Q: The target is the Activator of Hsp90 ATPase homologue 1/2-like C-terminal domain-containing protein from Burkholderiales.

Target sequence: MLIRAPAAAVFAAFVEPAWLKKFWLKKASGPLAVGQAVQWEFLVPGAREQVKAVRLEPGRHITFNWSDGTTVDIRLARFGRATRVTVEMTGFRGKSAADEAVGATEGFAIVLCDLKALLEQGTSGGMVRDKARLIAAQP

Starting minibinder: SEPSVSIRIPGLLPIEEFRRSLRRAEAQLARIDPGSEDTYEIEVGGVTYTGTPALLNRVARLLRARLDAFEAAQ

Folding the sequences together gives this model.
Amino acid sequence: MLIRAPAAAVFAAFVEPAWLKKFWLKKASGPLAVGQAVQWEFLVPGAREQVKAVRLEPGRHITFNWSDGTTVDIRLARFGRATRVTVEMTGFRGKSAADEAVGATEGFAIVLCDLKALLEQGTSGGMVRDKARLIAAQP
Amino acid sequence: SEPSVSIRIPGLLPIEEFRRSLRRAEAQLARIDPGSEDTYEIEVGGVTYTGTPALLNRVARLLRARLDAFEAAQ
């Protein structure tokens, strides 16, 4: 994903609770910190996750683990005055591995679109919020 | 060890690219032994999926179902 913002801004947006709340999360218990478990609360009611960063390289690279054993790797590369953002997720296992991988693709695509809108236009597109509302309405 | 799937998302997914790459991925998987324990890659809509043929065939079926549902709503 090409985001027309500095890599430092993209990095801060994935680390800092004040930024995460603008495009992705309802709440974060603190910023990502290497080796420290952080509680993430999502917009879907009751949806919580504990994450732990294993790599934080300012403006370049973020790696964190979900509690379910998957790993999220976010690479930032300068592209002129913009940033190329690549998300990789590994470790989807078990009988639901394919379903989880496809769901994560959709989830991160929407998250990246809202971040792009936030950093380029000043406000998120509300796609994460709209998906969470649809999930909450399911029987 | 237990087989796993990984994904890599470099960018957004235009619908025309999604449709074309899904057909390519389905053709690729059709030529691979579905019982192989080796890992392979498929690319659909700019997203790379890596795993065994059994897992990737499941991924492709899920993506086909999503595309078919989207097109049925047109």
């Amino acid at each position: 994903m090409l985001i027309r913002a500095p890599a430092a801004a993209v990095f801060a947006a994935f680390v800092e609770p004040a930024w995460l709340k603008k495009f992705w999360l309802k709440k974060a218990s603190g910023p990502l910190a290497v080796g420290q478990a952080v509680q993430w609360e999502f917009l879907v009611p009751g949806a919580r996750e504990q994450v732990k960063a294993v790599r934080l390289e300012p403006g370049r690279h973020i790696t964190f683990n979900w509690s379910d054993g998957t790993t999220v790797d976010i690479r930032l590369a300068r592209f002129g005055r913009a940033t190329r953002v690549t998300v990789e997720m590994t470790g989807f296992r078990g009988k639901s591995a394919a379903d989880e991988a496809v769901g994560a693709t959709e989830g991160f695509a929407i998250v990246l679109c809202d971040l792009k809108a936030l950093l380029e236009q000043g406000t998120s597109g509300g796609m994460v919020r709209d998906k969470a509302r649809l999930i909450a309405a399911q029987p | 060890s237990e087989p796993s799937v990984s994904i890599r998302i470099p960018g957004l997914l235009p619908i025309e690219e999604f449709r074309r790459s899904l057909r390519r991925a389905e053709a690729q998987l059709a030529r691979i032994d579905p019982g192989s324990e080796d890992t392979y890659e498929i690319e659909v809509g700019g997203v790379t999926y890596t795993g065994t043929p059994a897992l990737l065939n499941r991924v492709a079926r899920l993506l086909r179902a999503r595309l078919d549902a989207f097109e049925a709503a047109q």

A: All structures and binding effects discussed here are computed predictions, not laboratory measurements.

Q: What does I7V/L62A do in the first round?

A: It is predicted to destabilize the complex. On the binder's first strand, Val7 loses the contact Ile7 makes with target Ala104. On its second helix, Ala62 keeps target Val102 but gives up Ala98 and Asp99. Reduced packing is the likely cost, though neither mutation can be blamed alone.

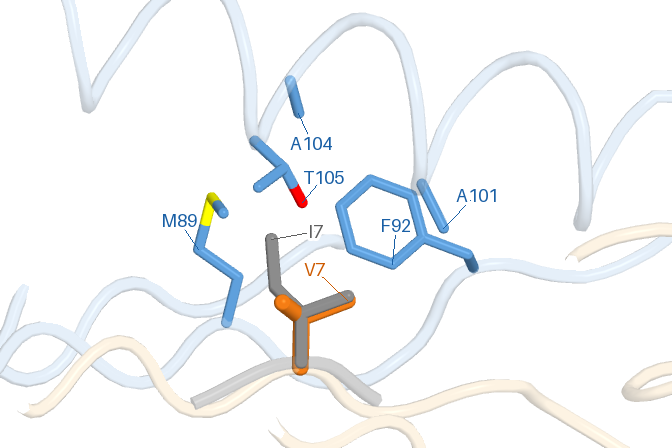
I7V beside target Met89, Phe92, Ala101, Ala104 and Thr105, with the old side chain gray, the new one orange and target residues blue. The close-ups each come from a single predicted structure, whose polar contacts are dashed; the text goes by what most predictions agree on, which may be fewer bonds.

Q: And R66Y, on that second helix?

A: This comes out behind the starting design in the prediction. Binder Arg66 lies against target Val102 and forms a salt bridge with Glu106. Uncharged tyrosine holds neither contact, and a new hydrogen bond from binder Tyr49 to target Thr105 apparently cannot compensate.

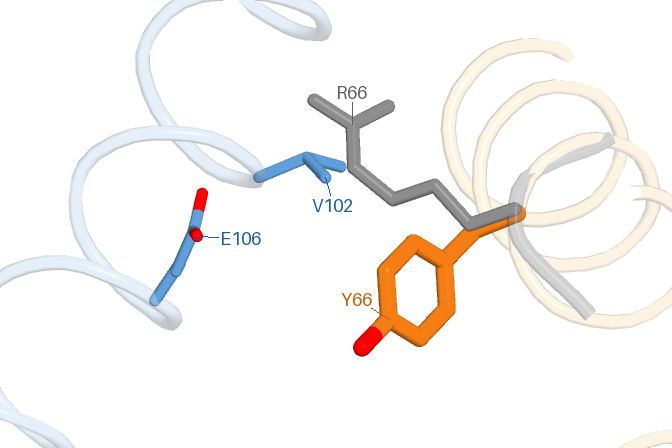
R66Y with target Val102 and Glu106.

Q: How about R66L?

A: Leucine is predicted to destabilize the complex greatly. It only grazes target Val102 and loses the salt bridge, although the Tyr49 hydrogen bond appears again. Both replacements suggest that this site favors arginine's reach and positive charge.

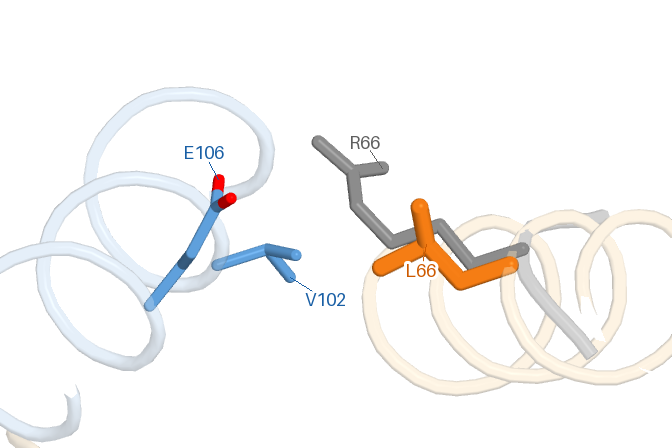
R66L with target Val102 and Glu106.

Q: What happens with L55Y, earlier in the same helix?

A: The prediction puts it far behind. Binder Leu55 brushes target Ala97 and Ala98, whereas tyrosine presses on Ala97. Meanwhile binder Glu2 loses target Arg93 and Gly94, and binder Val5 loses target Ala101. The bulky ring may displace the binder's N-terminal segment.

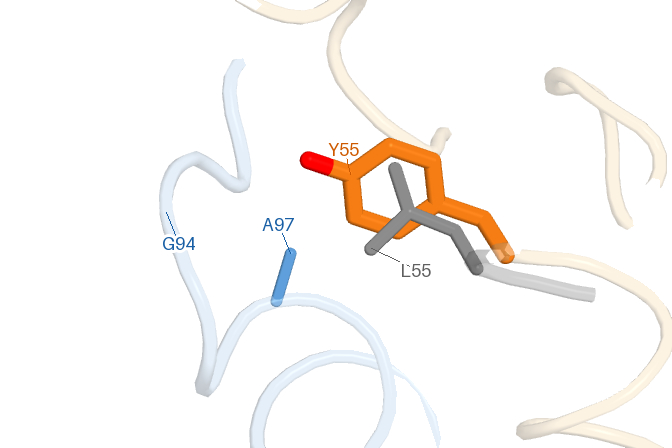
L55Y with target Gly94 and Ala97.

Q: What about I7F/G11D?

A: The pair is predicted to stabilize the complex and becomes the current lead. Binder Phe7 keeps isoleucine's backbone hydrogen bond to target Met89 and its packing against Met89, Phe92, Ala101, Ala104 and Thr105. Loop residue Asp11, like glycine, only skims target Met1. Binder Val59 gains target Val102, while binder Val5 loses target Ala101. The ring may fill this largely nonpolar site better, but either mutation could be responsible.

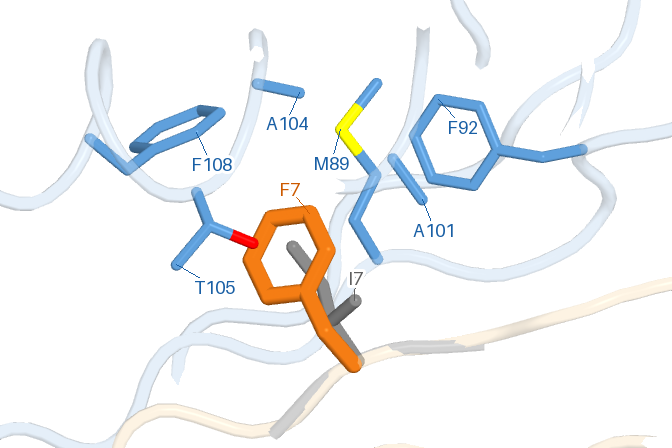
I7F amid target Met89, Phe92, Ala101, Ala104, Thr105 and Phe108.

Q: How does V5I/R8V compare with the current lead?

A: It falls far behind in the prediction. Binder Ile5, in the N-terminal loop, keeps its backbone hydrogen bond to target Phe92 and adds packing there. On the strand, Val8 retains target Glu88 but loses Thr86. Removing a positive charge beside Glu88 might hurt, though the mutations' effects cannot be separated.

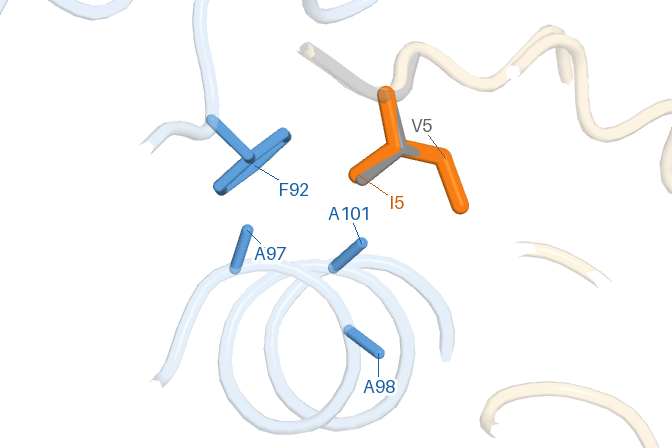
V5I with target Phe92, Ala97, Ala98 and Ala101.

Q: And V5L/F7V?

A: The prediction is about level, so the current lead stays. Binder Val7 keeps target Met89 and Thr105 but loses Phe92, Ala101 and Ala104. Binder Leu5 trades target Ala97 for Ala98 and Ala101, perhaps making up for the smaller neighbor. Both backbone hydrogen bonds survive.

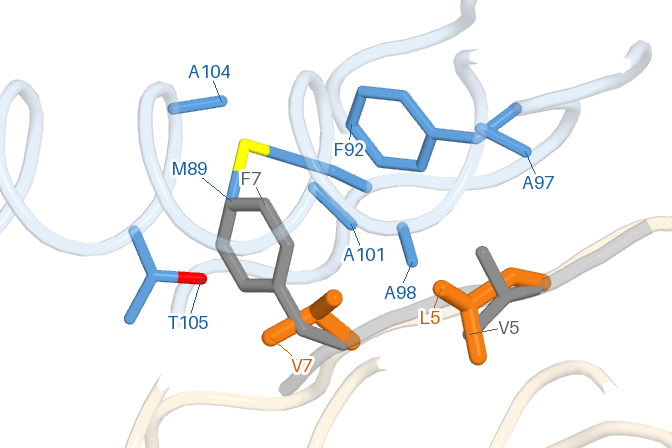
F7V and V5L with target Met89, Phe92, Ala97, Ala98, Ala101, Ala104 and Thr105.

Q: What does Y49I do on the binder's third strand?

A: It is predicted to destabilize the complex severely, and no reliable binding arrangement emerges. Binder Tyr49 makes only glancing contact with target Thr105, too little to explain this. Its ring may support the binder's own fold.

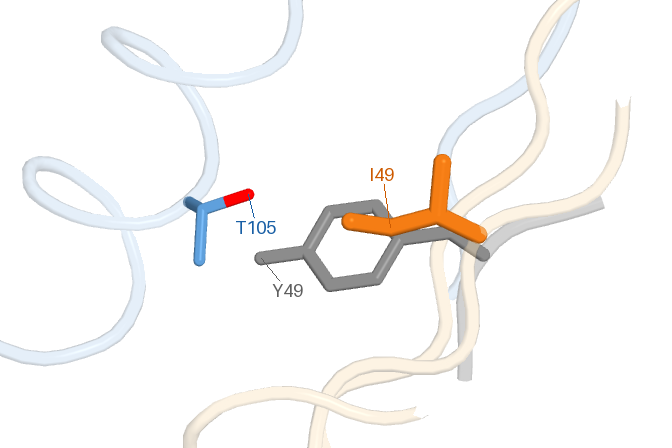
Y49I with target Thr105.

Q: How does L12V fare?

A: The predicted stability is essentially unchanged, and the mutation is not kept. Valine in this binder loop rests against target Met1 and Ala109 as leucine does, and binder Tyr49 settles against target Thr105. A smaller hydrophobic side chain seems sufficient.

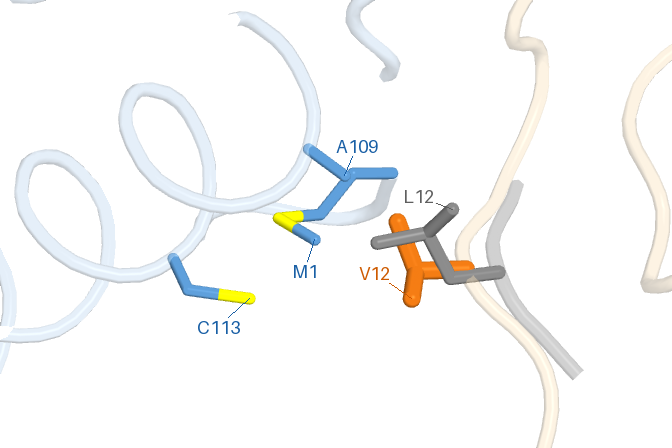
L12V with target Met1, Ala109 and Cys113.

Q: What about R23E, in the binder's first helix?

A: It comes out behind in the prediction. Neither side chain has a lasting target contact, and binder Arg58 even gains a hydrogen bond to the backbone of target Lys95. The contacts do not explain the loss.

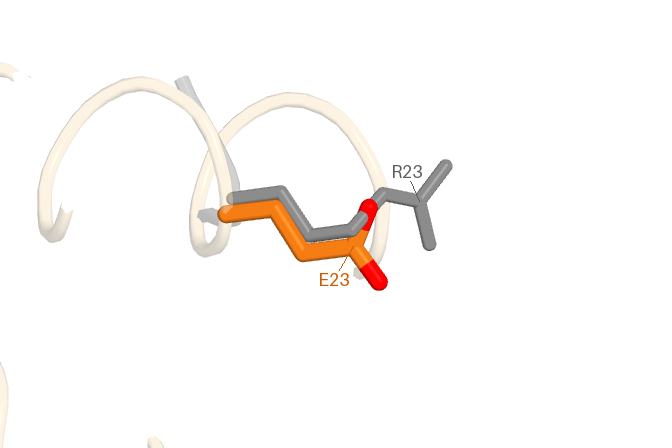
R23E, with no target residue near enough to be drawn.

Q: And P3I/Y49A?

A: A large destabilization is predicted. Binder Pro3 lightly touches target Phe92 and Arg93, and binder Tyr49 brushes target Thr105, but the variant cannot be placed with confidence. Removing the tyrosine is a plausible cause, given Y49I, though P3I may contribute.

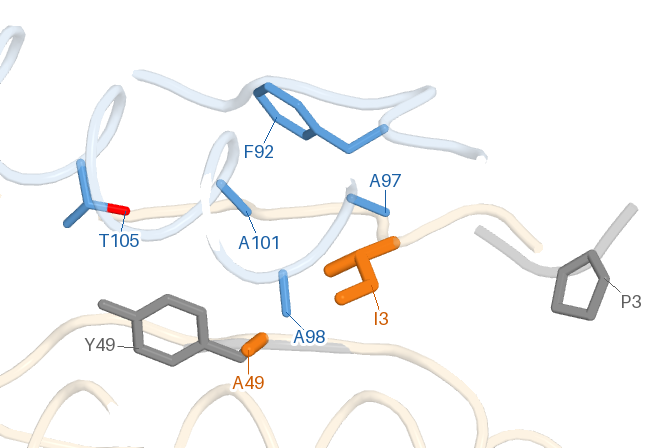
P3I/Y49A laid onto the earlier design's pose, with target Phe92, Ala97, Ala98, Ala101 and Thr105.

Q: What happens with F7K/L62N?

A: This lands far behind in the prediction, with no dependable pose. Binder Phe7 sits between the target's strand and helix, while binder Leu62 covers target Ala98, Asp99 and Val102. Burying charged or polar groups there is probably costly, but each mutation's share is unknown.

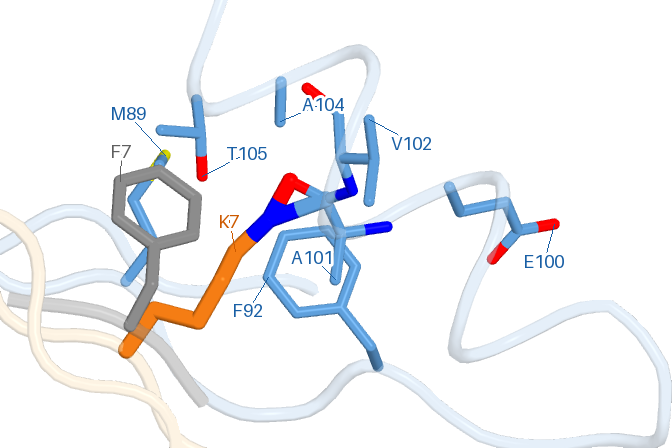
F7K with target Met89, Phe92, Glu100, Ala101, Val102, Ala104 and Thr105.

Q: What does P10D do, just past the binder's first strand?

A: It is predicted to stabilize the complex substantially and becomes the current lead. Binder Asp10 keeps the backbone hydrogen bond to target Met1. Binder Ile9 now packs against target Leu112, and binder Tyr49 hydrogen-bonds to target Thr105. Replacing rigid proline may let the strand's end settle more closely.

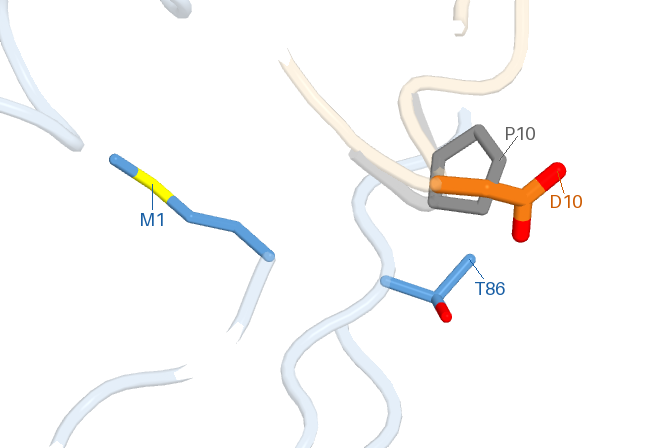
P10D with target Met1 and Thr86.

Q: How about S6V on that strand?

A: It roughly ties in the prediction and is not kept. Binder Val6 adds target Glu88 to serine's contact with Thr90. Binder Val5 regains target Ala101, but binder Ser4 loses target Gly91, so the changes may offset each other.

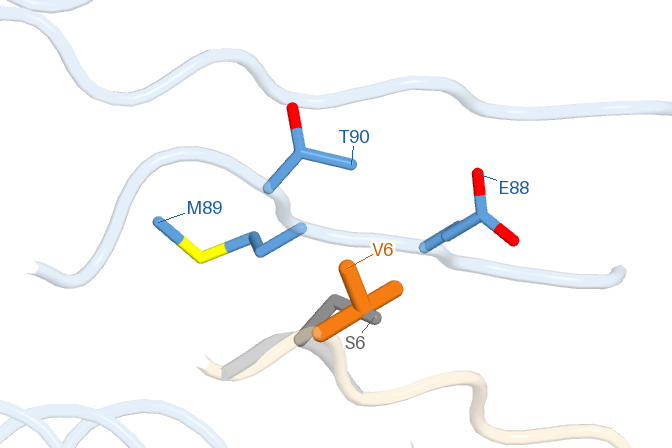
S6V with target Glu88, Met89 and Thr90.

Q: And R8Q?

A: Little change is predicted, and the current lead stands. Binder Gln8 preserves the packing on target Thr86 and Glu88 and adds a hydrogen bond to Arg75. A long polar side chain seems adequate, which argues against lost charge alone explaining the V5I/R8V result.

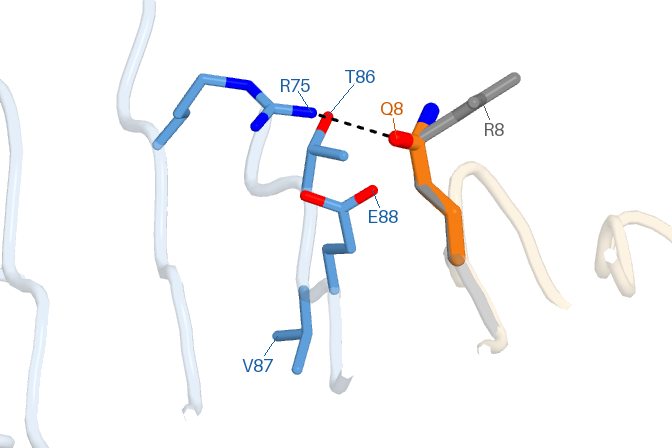
R8Q with target Arg75, Thr86, Val87 and Glu88.

Q: What does D10A do?

A: The predicted effect is neutral, so binder Asp10 stays. Alanine makes the same backbone hydrogen bond to target Met1. This suggests that P10D's gain comes from removing proline rather than adding a negative charge.

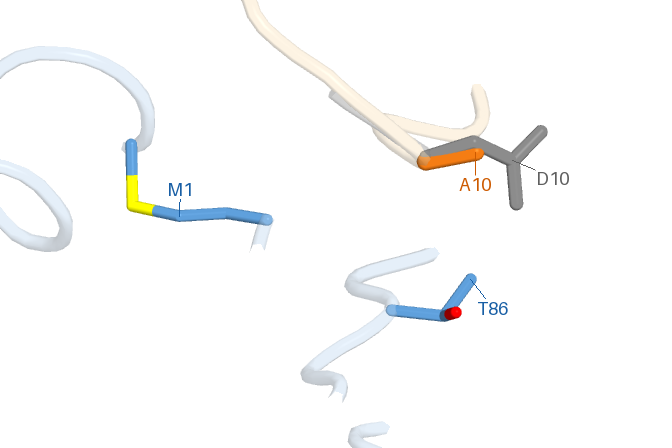
D10A with target Met1 and Thr86.

Q: Which design is best overall?

A: The one carrying I7F/P10D/G11D, which comes out far ahead of the start in the prediction and has a confidently modelled interface.

Final sequence: SEPSVSFRIDDLLPIEEFRRSLRRAEAQLARIDPGSEDTYEIEVGGVTYTGTPALLNRVARLLRARLDAFEAAQ

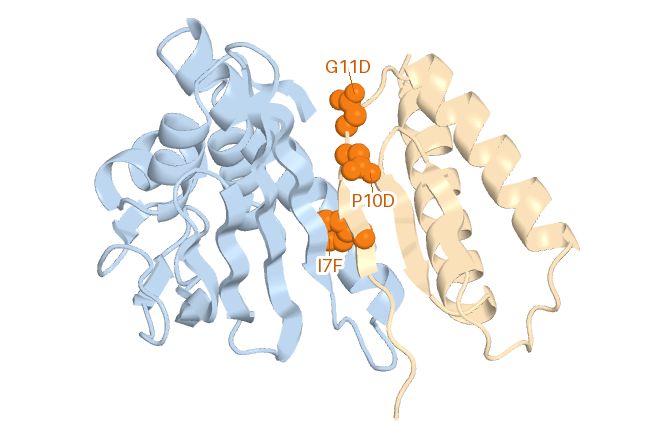
The whole final complex, with the target pale blue, the binder pale orange and side chains that differ from the start as orange spheres.

Q: What does this target want from a binder?

A: The predictions favor backbone pairing of binder positions 5, 7, 9 and 10 with target Phe92, Met89, Val87 and Met1, respectively. Hydrophobic side chains at binder positions 5, 7, 9 and 12 pack against the target's helix, with some freedom of size. Binder position 8 suits arginine or glutamine, and position 10 does better with aspartate or alanine than with proline.

On the binder's second helix, the favored designs place Val59, Leu62 and Leu63 around target Val102, flanked by salt bridges from binder Arg58 to target Asp99 and from binder Arg66 to target Glu106. The predictions also favor keeping binder Tyr49 and Arg23, despite little or no target contact. They argue against tyrosine at binder position 55, uncharged replacements at 66, and making 7 and 62 polar together.